Client: The target is a SiaC family regulatory phosphoprotein domain-containing protein from Bacteroidota.

Target sequence: MTENLIIEGSGKTPTIKLYSETGSVEISGKSIPENSIGFYQPVYSWIDNYAAKPSTKTEIKIQLEYFNTSSSKCLLDIFRKFETIKKAGKSDIEVLWHYEADDEDMMEAGDDYNSLVDLTFRLIKI

Starting nanobody: QVQLVESGGGLVQAGGSLRLSCAASGFTDSIRIMAWYRQAPGKQRELVAAITRFGITDYADFVKGRFTISRGNAKNTVYLQMNSLSVEDTAVYYCATHTGGIYSESYAYWGQGTQVTVSS

Structure prediction before any mutation:
């Protein structure tokens, strides 16, 4: 059983909450780490372990105020890992992409990820 | 009514560089992704790189950091900077646009292609 991963956010790094029993995944806050690959490495490792026996449903909540270019590549890698789980038929996966009503750039970013990966996205105005 | 014109192909020695350009014209407001594909003789056409409207990029595994996709000042131009070329990169390179997701069965517009030939 994959243990839960919880990382408390900062002014430069998002809050991460990954719960294996419920298939609950949360990335929220700001993502401008100086070393994006290093910051997200525990998340990649968690997903790789989770993929062996995932929850039958996985819900991925994204609620970011901002993310930099290196984080955008890390997010794509995260979605690719979940896409692999979906394609293996192991979990029903949905991405809940949250955006502020006046943040058209964040809404468009969610739509862009939806166009690049074969996961179900719901764009949620807040 | 979208038209795509590729340029920048040619003959280059192994280890060399080329920069491909693609200009889209016509009715472009439904384009979600601009991409480069390639097709070597006897092989299926394969994705090389893609870039979205927001600028999110994706690359095939064989690129291994050698190529960079980018957009010009106008959103209807895309470039492919190809460095450290090898003979395995020899192919016709096609610019394409997608009105849906890159993996969905979506309507796409294709350019005529530009030949890239890498000599030993």
């Amino acid at each position: 059983m994959t243990e839960n991963l919880i990382i408390e956010g900062s002014g430069k790094t998002p809050t991460i909450k990954l719960y294996s029993e419920t298939g609950s995944v949360e990335i929220s806050g700001k993502s401008i780490p100086e070393n994006s690959i290093g910051f997200y490495q525990p998340v990649y490792s968690w997903i790789d372990n989770y993929a062996a026996k995932p929850s039958t449903k996985t819900e991925i909540k994204i609620q970011l105020e901002y993310f930099n270019t290196s984080s955008s590549k890390c997010l794509l890698d995260i979605f690719r890992k979940f896409e692999t789980i979906k394609k293996a038929g192991k979990s029903d996966i949905e991405v809940l992409w949250h955006y502020e009503a006046d943040d058209e750039d964040m809404m468009e970013a969610g739509d862009d990820y939806n166009s690049l990966v074969d996961l179900t996205f719901r764009l949620i105005k807040i | 009514q979208v038209q795509l014109v590729e340029s920048g192909g040619g003959l280059v020695q192994a280890g060399g560089s080329l920069r491909l350009s693609c200009a889209a014209s016509g009715f472009t407001d439904s384009i979600r992704i601009m991409a480069w594909y390639r097709q070597a003789p006897g092989k299926q056409r394969e994705l090389v790189a893609a870039i979205t409207r927001f600028g999110i990029t994706d690359y095939a595994d064989f690129v291994k950091g050698r190529f960079t996709i980018s957009r010009g000042n106008a959103k209807n131009t895309v470039y492919l900077q190809m460095n450290s070329l090898s003979v395995e990169d020899t192919a016709v390179y096609y610019c394409a646009t997608h009105t849906g997701g890159i993996y969905s069965e979506s309507y796409a517009y294709w350019g005529q292609g530009t030949q890239v030939t890498v000599s030993s």

Consultant: None of these binders has been made or tested, so every structure and binding effect is a prediction.

Client: Numbering each chain sequentially, imagine a variant that differs from the starting nanobody only by R32N, in CDR1. How would its affinity compare?

Consultant: Its predicted affinity is lower. The binder's R32 forms a salt bridge with D111 on a target helix and hydrogen-bonds to that residue's backbone. Asparagine is shorter and uncharged, so it probably cannot do the same, though the variant has no reliable modelled placement to show this. The starting design remains our template, the best design so far.

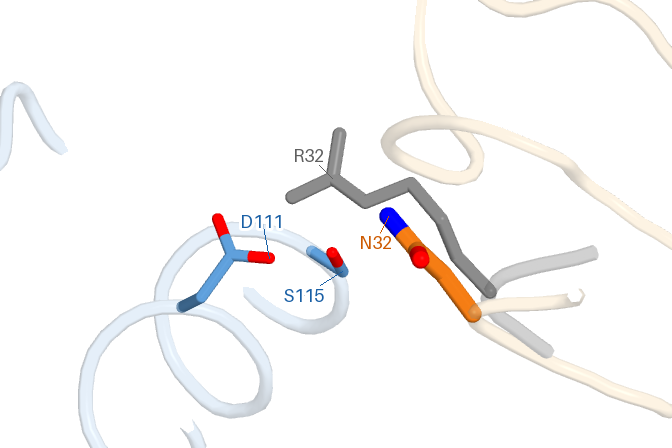
R32N near target D111 and S115, with the old side chain gray, the new one orange and target residues blue. These views use one predicted model apiece and draw its polar contacts as dashes; only those that persist from model to model count as bonds in the text.

Client: Give me a verdict on T52A in CDR2 with I102L in CDR3: tighter, looser or the same?

Consultant: Much tighter, as predicted. A52 gives up threonine's hydrogen bond to target D112 but still rests against D112 and L116, while L102 keeps isoleucine's contacts. The backbones of binder R53 and G55 gain hydrogen bonds to D112, so a smaller residue 52 may let CDR2 settle around that aspartate. Neither swap can claim the gain alone, and both enter the template.

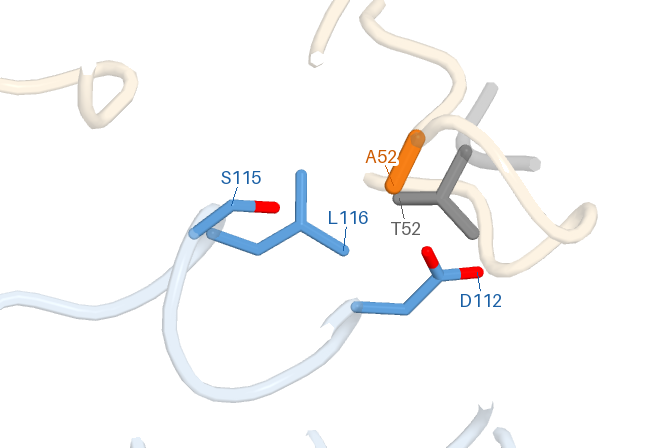
T52A beside target D112, S115 and L116.

Client: What is your best estimate for A52H: does it strengthen, weaken or preserve binding?

Consultant: It weakens it greatly, by this estimate. A52 fits against target D112 and L116, whereas the histidine variant has no dependable bound arrangement. The likely trouble is a ring too large for the space. We keep A52.

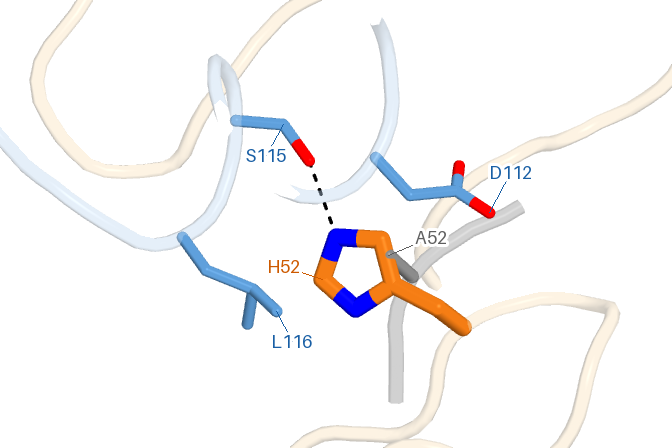
A52H with target D112, S115 and L116.

Client: Is L102I together with Y103H likely to hurt the interaction?

Consultant: No, the predicted interaction stays about the same. Either residue at binder position 102 makes a backbone-to-backbone hydrogen bond with target S115 and leans on L116. H103 keeps tyrosine's contact with target D118 and adds a hydrogen bond to E83, with no evident benefit. The template is unchanged.

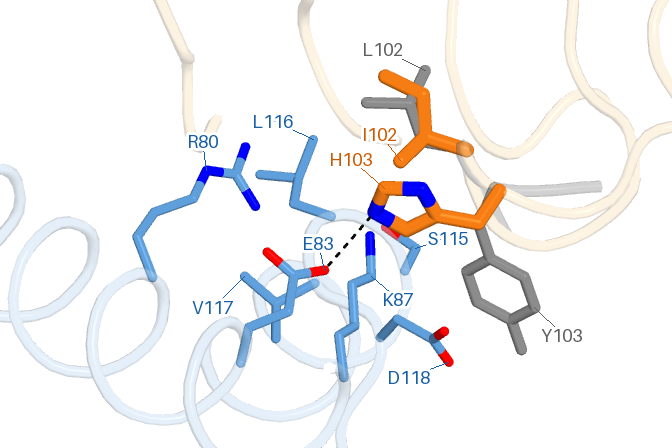
L102I and Y103H among target residues including E83, S115, L116 and D118.

Client: Should A52G be avoided?

Consultant: No, it boosts predicted binding. Where alanine meets target D112 and L116, glycine only grazes D112. Meanwhile, binder F54 trades its packing against D112 for target D105 and A109, and binder Y103 reaches L116. Removing the side chain may let the surrounding residues seat better. G52 joins the template.

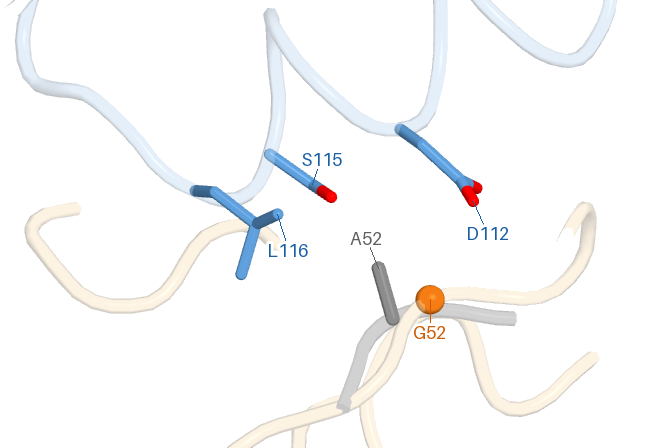
A52G next to target D112, S115 and L116.

Client: What is the net effect of giving the template R53K and G55Y, both in CDR2?

Consultant: A net loss in predicted binding. Both positions keep their backbone hydrogen bonds to target D112. Binder F54 shifts off target D105 and A109 onto D112, and binder R32 gains a hydrogen bond to S115. Glycine allows turns that tyrosine makes less easily, so loop strain is plausible, but the swaps are not separated here. Neither is kept.

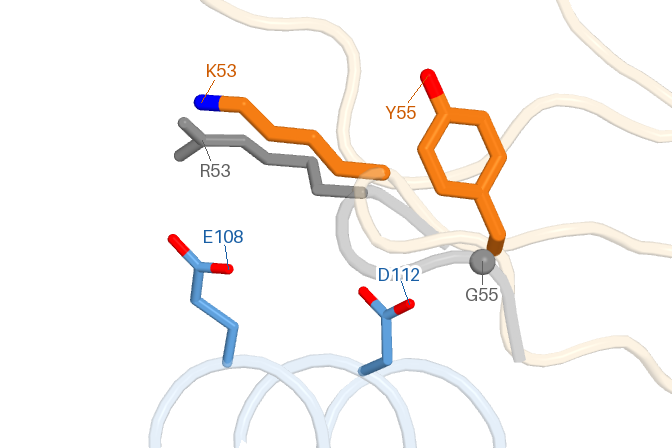
R53K and G55Y near target E108 and D112.

Client: Imagine the template with only Y103H changed. How would its affinity compare?

Consultant: The computed affinity is comparable. Y103 lies against target L116, V117 and D118, where the helix gives way to a loop. Histidine still meets V117 and D118 and hydrogen-bonds to the backbone of L116. Either ring seems to serve, and Y103 stays.

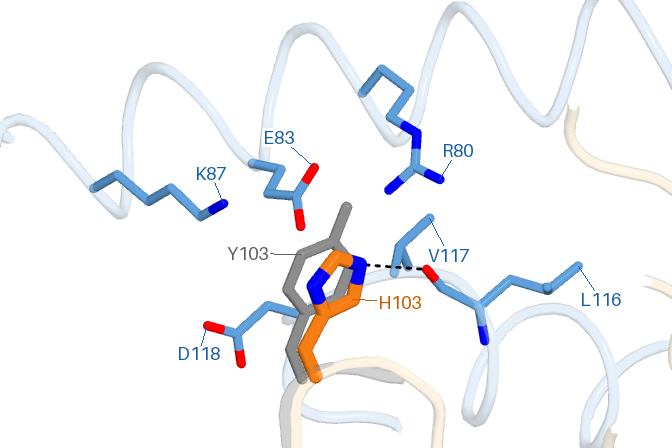
Y103H with target residues including L116, V117 and D118.

Client: Your verdict on R32Y: tighter, looser or the same?

Consultant: Looser, in the prediction. R32 has a salt bridge to target D111, while tyrosine finds no lasting contact with the target. This acidic stretch of helix appears to suit a long, positive side chain better than a neutral ring. We keep R32.

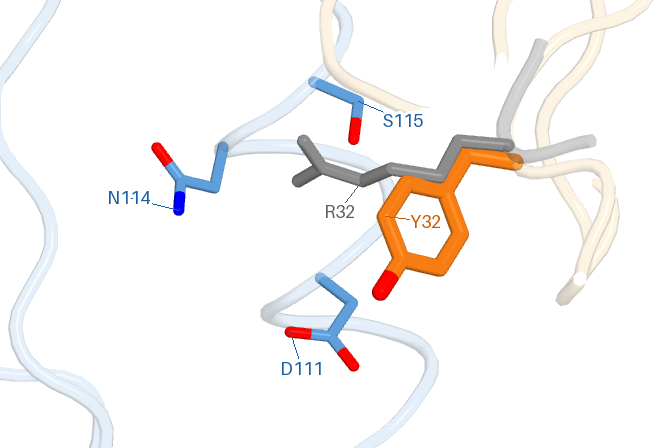
R32Y near target D111, N114 and S115.

Client: Would you estimate that G101K with L102I, in CDR3, strengthens, weakens or preserves binding?

Consultant: It strengthens it, by this prediction. G101 only brushes target S115, but lysine hydrogen-bonds to the backbones of target N114, V117 and L119, and to the N114 side chain. Its charged tip suits the carbonyl oxygens typically exposed at the end of a helix. I102 keeps leucine's contacts, so lysine is the likelier contributor, though that is an inference. Binder R32 also moves its salt bridging from target D111 to E108 and D112. Both swaps enter the template.

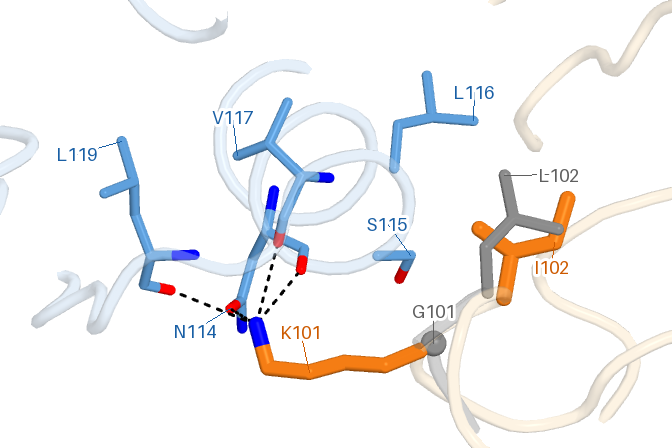
G101K and L102I with target N114, S115, L116, V117 and L119.

Client: Is I33F, in CDR1, likely to hurt the interaction?

Consultant: Yes, it is predicted to hurt badly. I33 nestles against target S115 and L116. Phenylalanine keeps those contacts and adds D112, but binder R32 loses its salt bridge to target E108, and binder Y103 its hydrogen bond to D118. The larger ring may push the other contacts out of line. I33 stays.

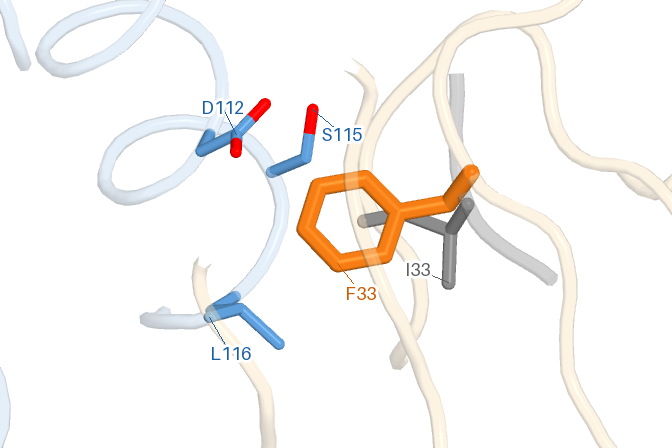
I33F against target D112, S115 and L116.

Client: Should the pairing of R32F and Y103P be avoided?

Consultant: Yes, modelled binding drops sharply. F32 loses arginine's salt bridges to target E108 and D112 and hardly reaches S115. P103 only skims target S115 through D118, giving up tyrosine's packing and its hydrogen bond to D118. Binder I102 also comes away from target L116. Lost charge and a proline-distorted CDR3 could both contribute, and neither swap is kept.

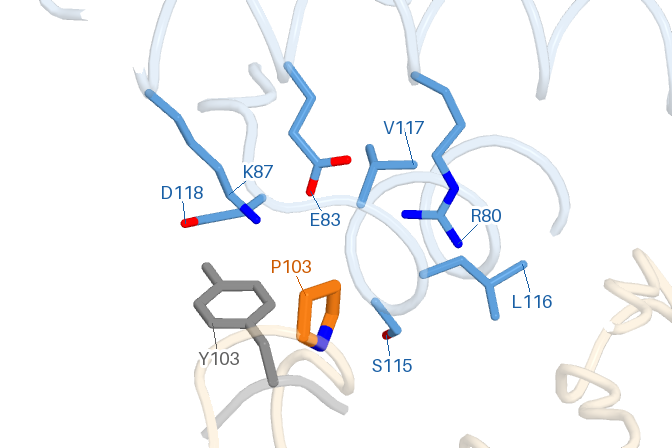
Y103P near target residues including S115, L116, V117 and D118.

Client: What is the net effect of altering the template with R53Y?

Consultant: Essentially none is predicted. R53 holds target D112 through its backbone, and tyrosine does likewise while adding contact with E108. Binder Y103 loses its hydrogen bond to target D118, while binder R32 picks up a salt bridge to D111. A backbone contact probably explains why so different a side chain is tolerated. The template keeps R53.

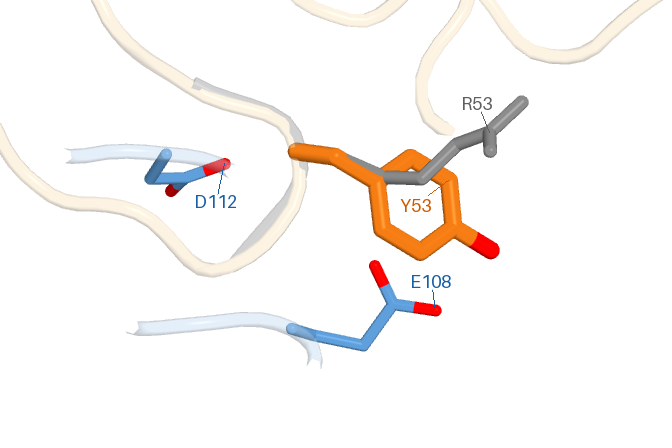
R53Y beside target E108 and D112.

Client: Imagine a variant differing only by R53N and I56Y. How would its affinity compare?

Consultant: Its expected affinity is far lower. In the template, both backbones hydrogen-bond to target D112, and I56 tucks against D112, Y113 and L116. The variant cannot be placed on the target with any certainty. Since position 53 tolerates tyrosine, I suspect crowding at 56, but an effect of N53 is not excluded. The template stands.

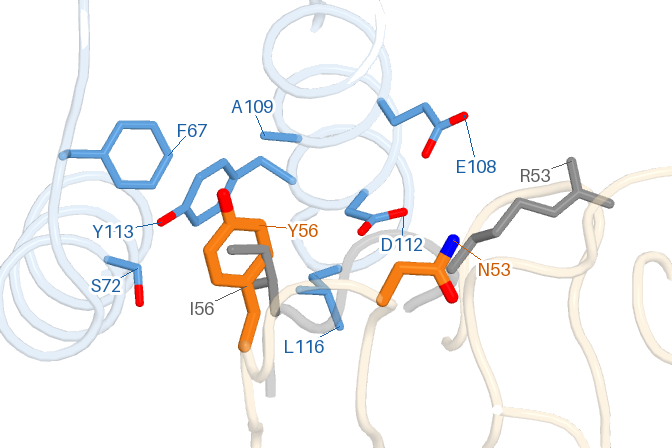
R53N and I56Y among target residues including E108, D112, Y113 and L116.

Client: Give me a verdict on G52R: tighter, looser or the same?

Consultant: Far looser, as computed. G52 makes only glancing contact with target D112, and with arginine no trustworthy complex emerges. A positive charge beside an aspartate may look attractive, but the histidine variant already suggests there is little room here. We keep G52.

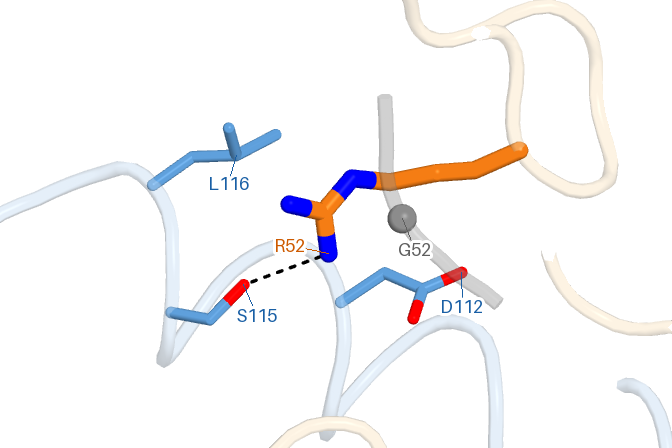
G52R with target D112, S115 and L116.

Client: By your best estimate, does K101L strengthen, weaken or preserve binding?

Consultant: It weakens it, by this estimate. Leucine's side chain cannot donate hydrogen bonds, so lysine's network with target N114, V117 and L119 gives way to faint contact with N114 and S115. This single swap supports the idea that the polar tip matters more than bulk. K101 stays.

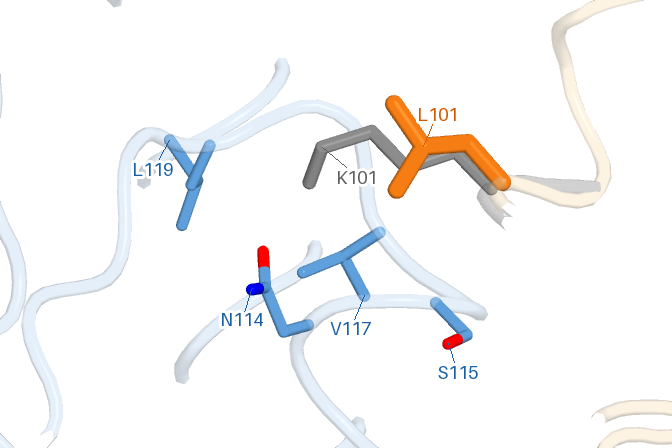
K101L near target N114, S115, V117 and L119.

Client: Is G52Y combined with F54R likely to hurt the interaction?

Consultant: Yes, it is expected to hurt severely. In the template, G52 lies close to target D112, and F54 covers target D105, E108 and A109. The variant's binding geometry is too uncertain to read contacts from. Bulk at 52 would fit the earlier losses, which leaves the effect of R54 itself unknown. Neither is carried forward.

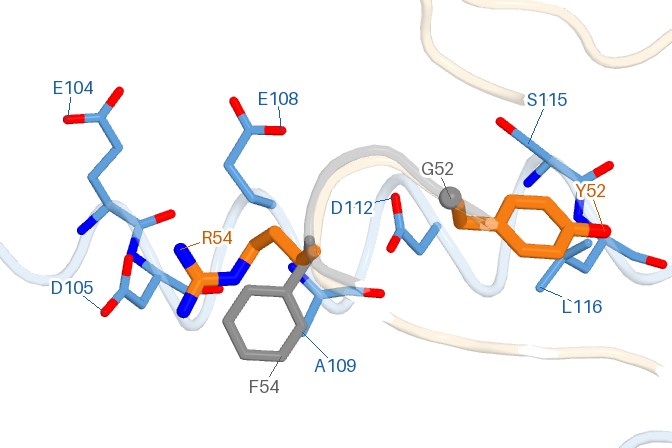
G52Y and F54R laid onto the template's pose, near target residues including D105, E108, A109 and D112.

Client: Should I33Y be avoided?

Consultant: Yes, predicted binding falls steeply. Tyrosine keeps isoleucine's contact with target S115 but loses L116, and binder R32 exchanges its salt bridge to target E108 for one to D111. Phenylalanine fares poorly too, despite keeping L116, so the shared problem is probably ring size or shape. We keep I33.

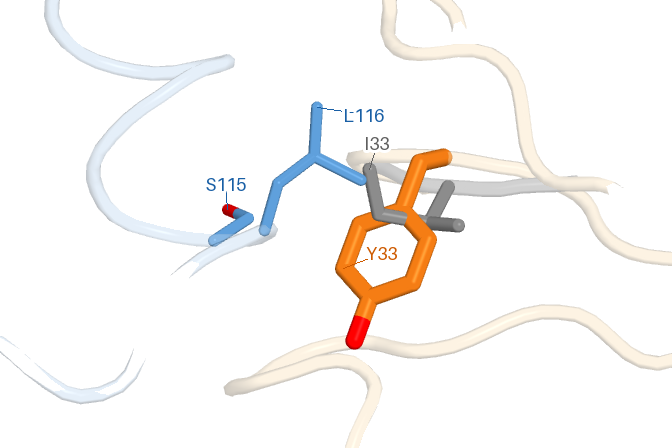
I33Y beside target S115 and L116.

Client: What is the net effect of F54H on the template?

Consultant: No appreciable effect is predicted. Histidine keeps the contacts with target D105, E108 and A109 and the backbone hydrogen bond to D112, and adds a hydrogen bond to the D105 backbone. Binder R32 shifts its salt bridging from target E108 and D112 to D111. Either flat ring seems able to cover this patch, and F54 stays.

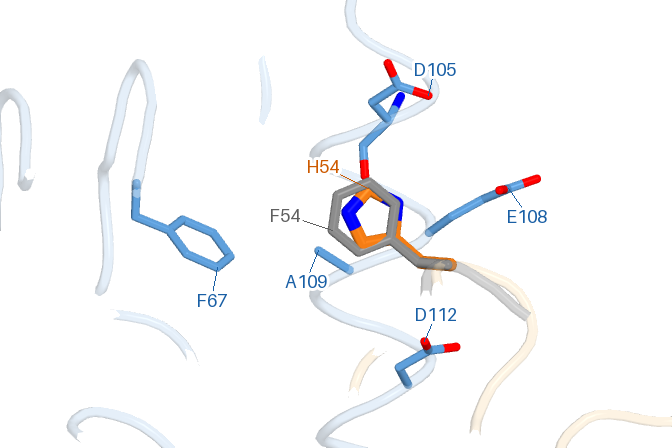
F54H with target F67, D105, E108, A109 and D112.

Client: Which design comes out best overall?

Consultant: The current template, which is predicted to bind far better than the start and has a confidently modelled interface. It carries T52G and G101K, with position 102 back at isoleucine.

Final sequence: QVQLVESGGGLVQAGGSLRLSCAASGFTDSIRIMAWYRQAPGKQRELVAAIGRFGITDYADFVKGRFTISRGNAKNTVYLQMNSLSVEDTAVYYCATHTGKIYSESYAYWGQGTQVTVSS

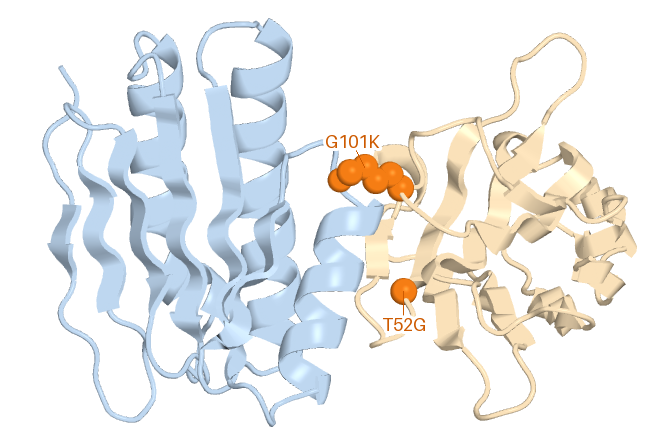
The whole final complex, with the target pale blue, the binder pale orange and side chains that differ from the start as orange spheres.

Client: So what does this target want from a binder?

Consultant: The predictions favor a CDR2 whose backbone, from 53 to 56, wraps around target D112. That seems to need a tiny residue at binder position 52, with glycine ahead of alanine. They also favor arginine at 32, facing the target's acidic E108, D111 and D112, and lysine at 101, reaching the target backbone at the helix end.

Around target S115 and L116, the favored binder side chains are aliphatic: I33, I56 and isoleucine or leucine at 102. Binder D58 forms a salt bridge with target R80, though no variant probes its importance. There is latitude for tyrosine at 53 and histidine at 54 or 103.

The predictions argue against bulk at 52, aromatic rings at 33 and losing the positive charge at 32 or 101. G55Y, I56Y, F54R and Y103P deserve caution, though each appears only alongside another swap. An added contact is often not enough here, and the fit of the whole loop appears to matter more.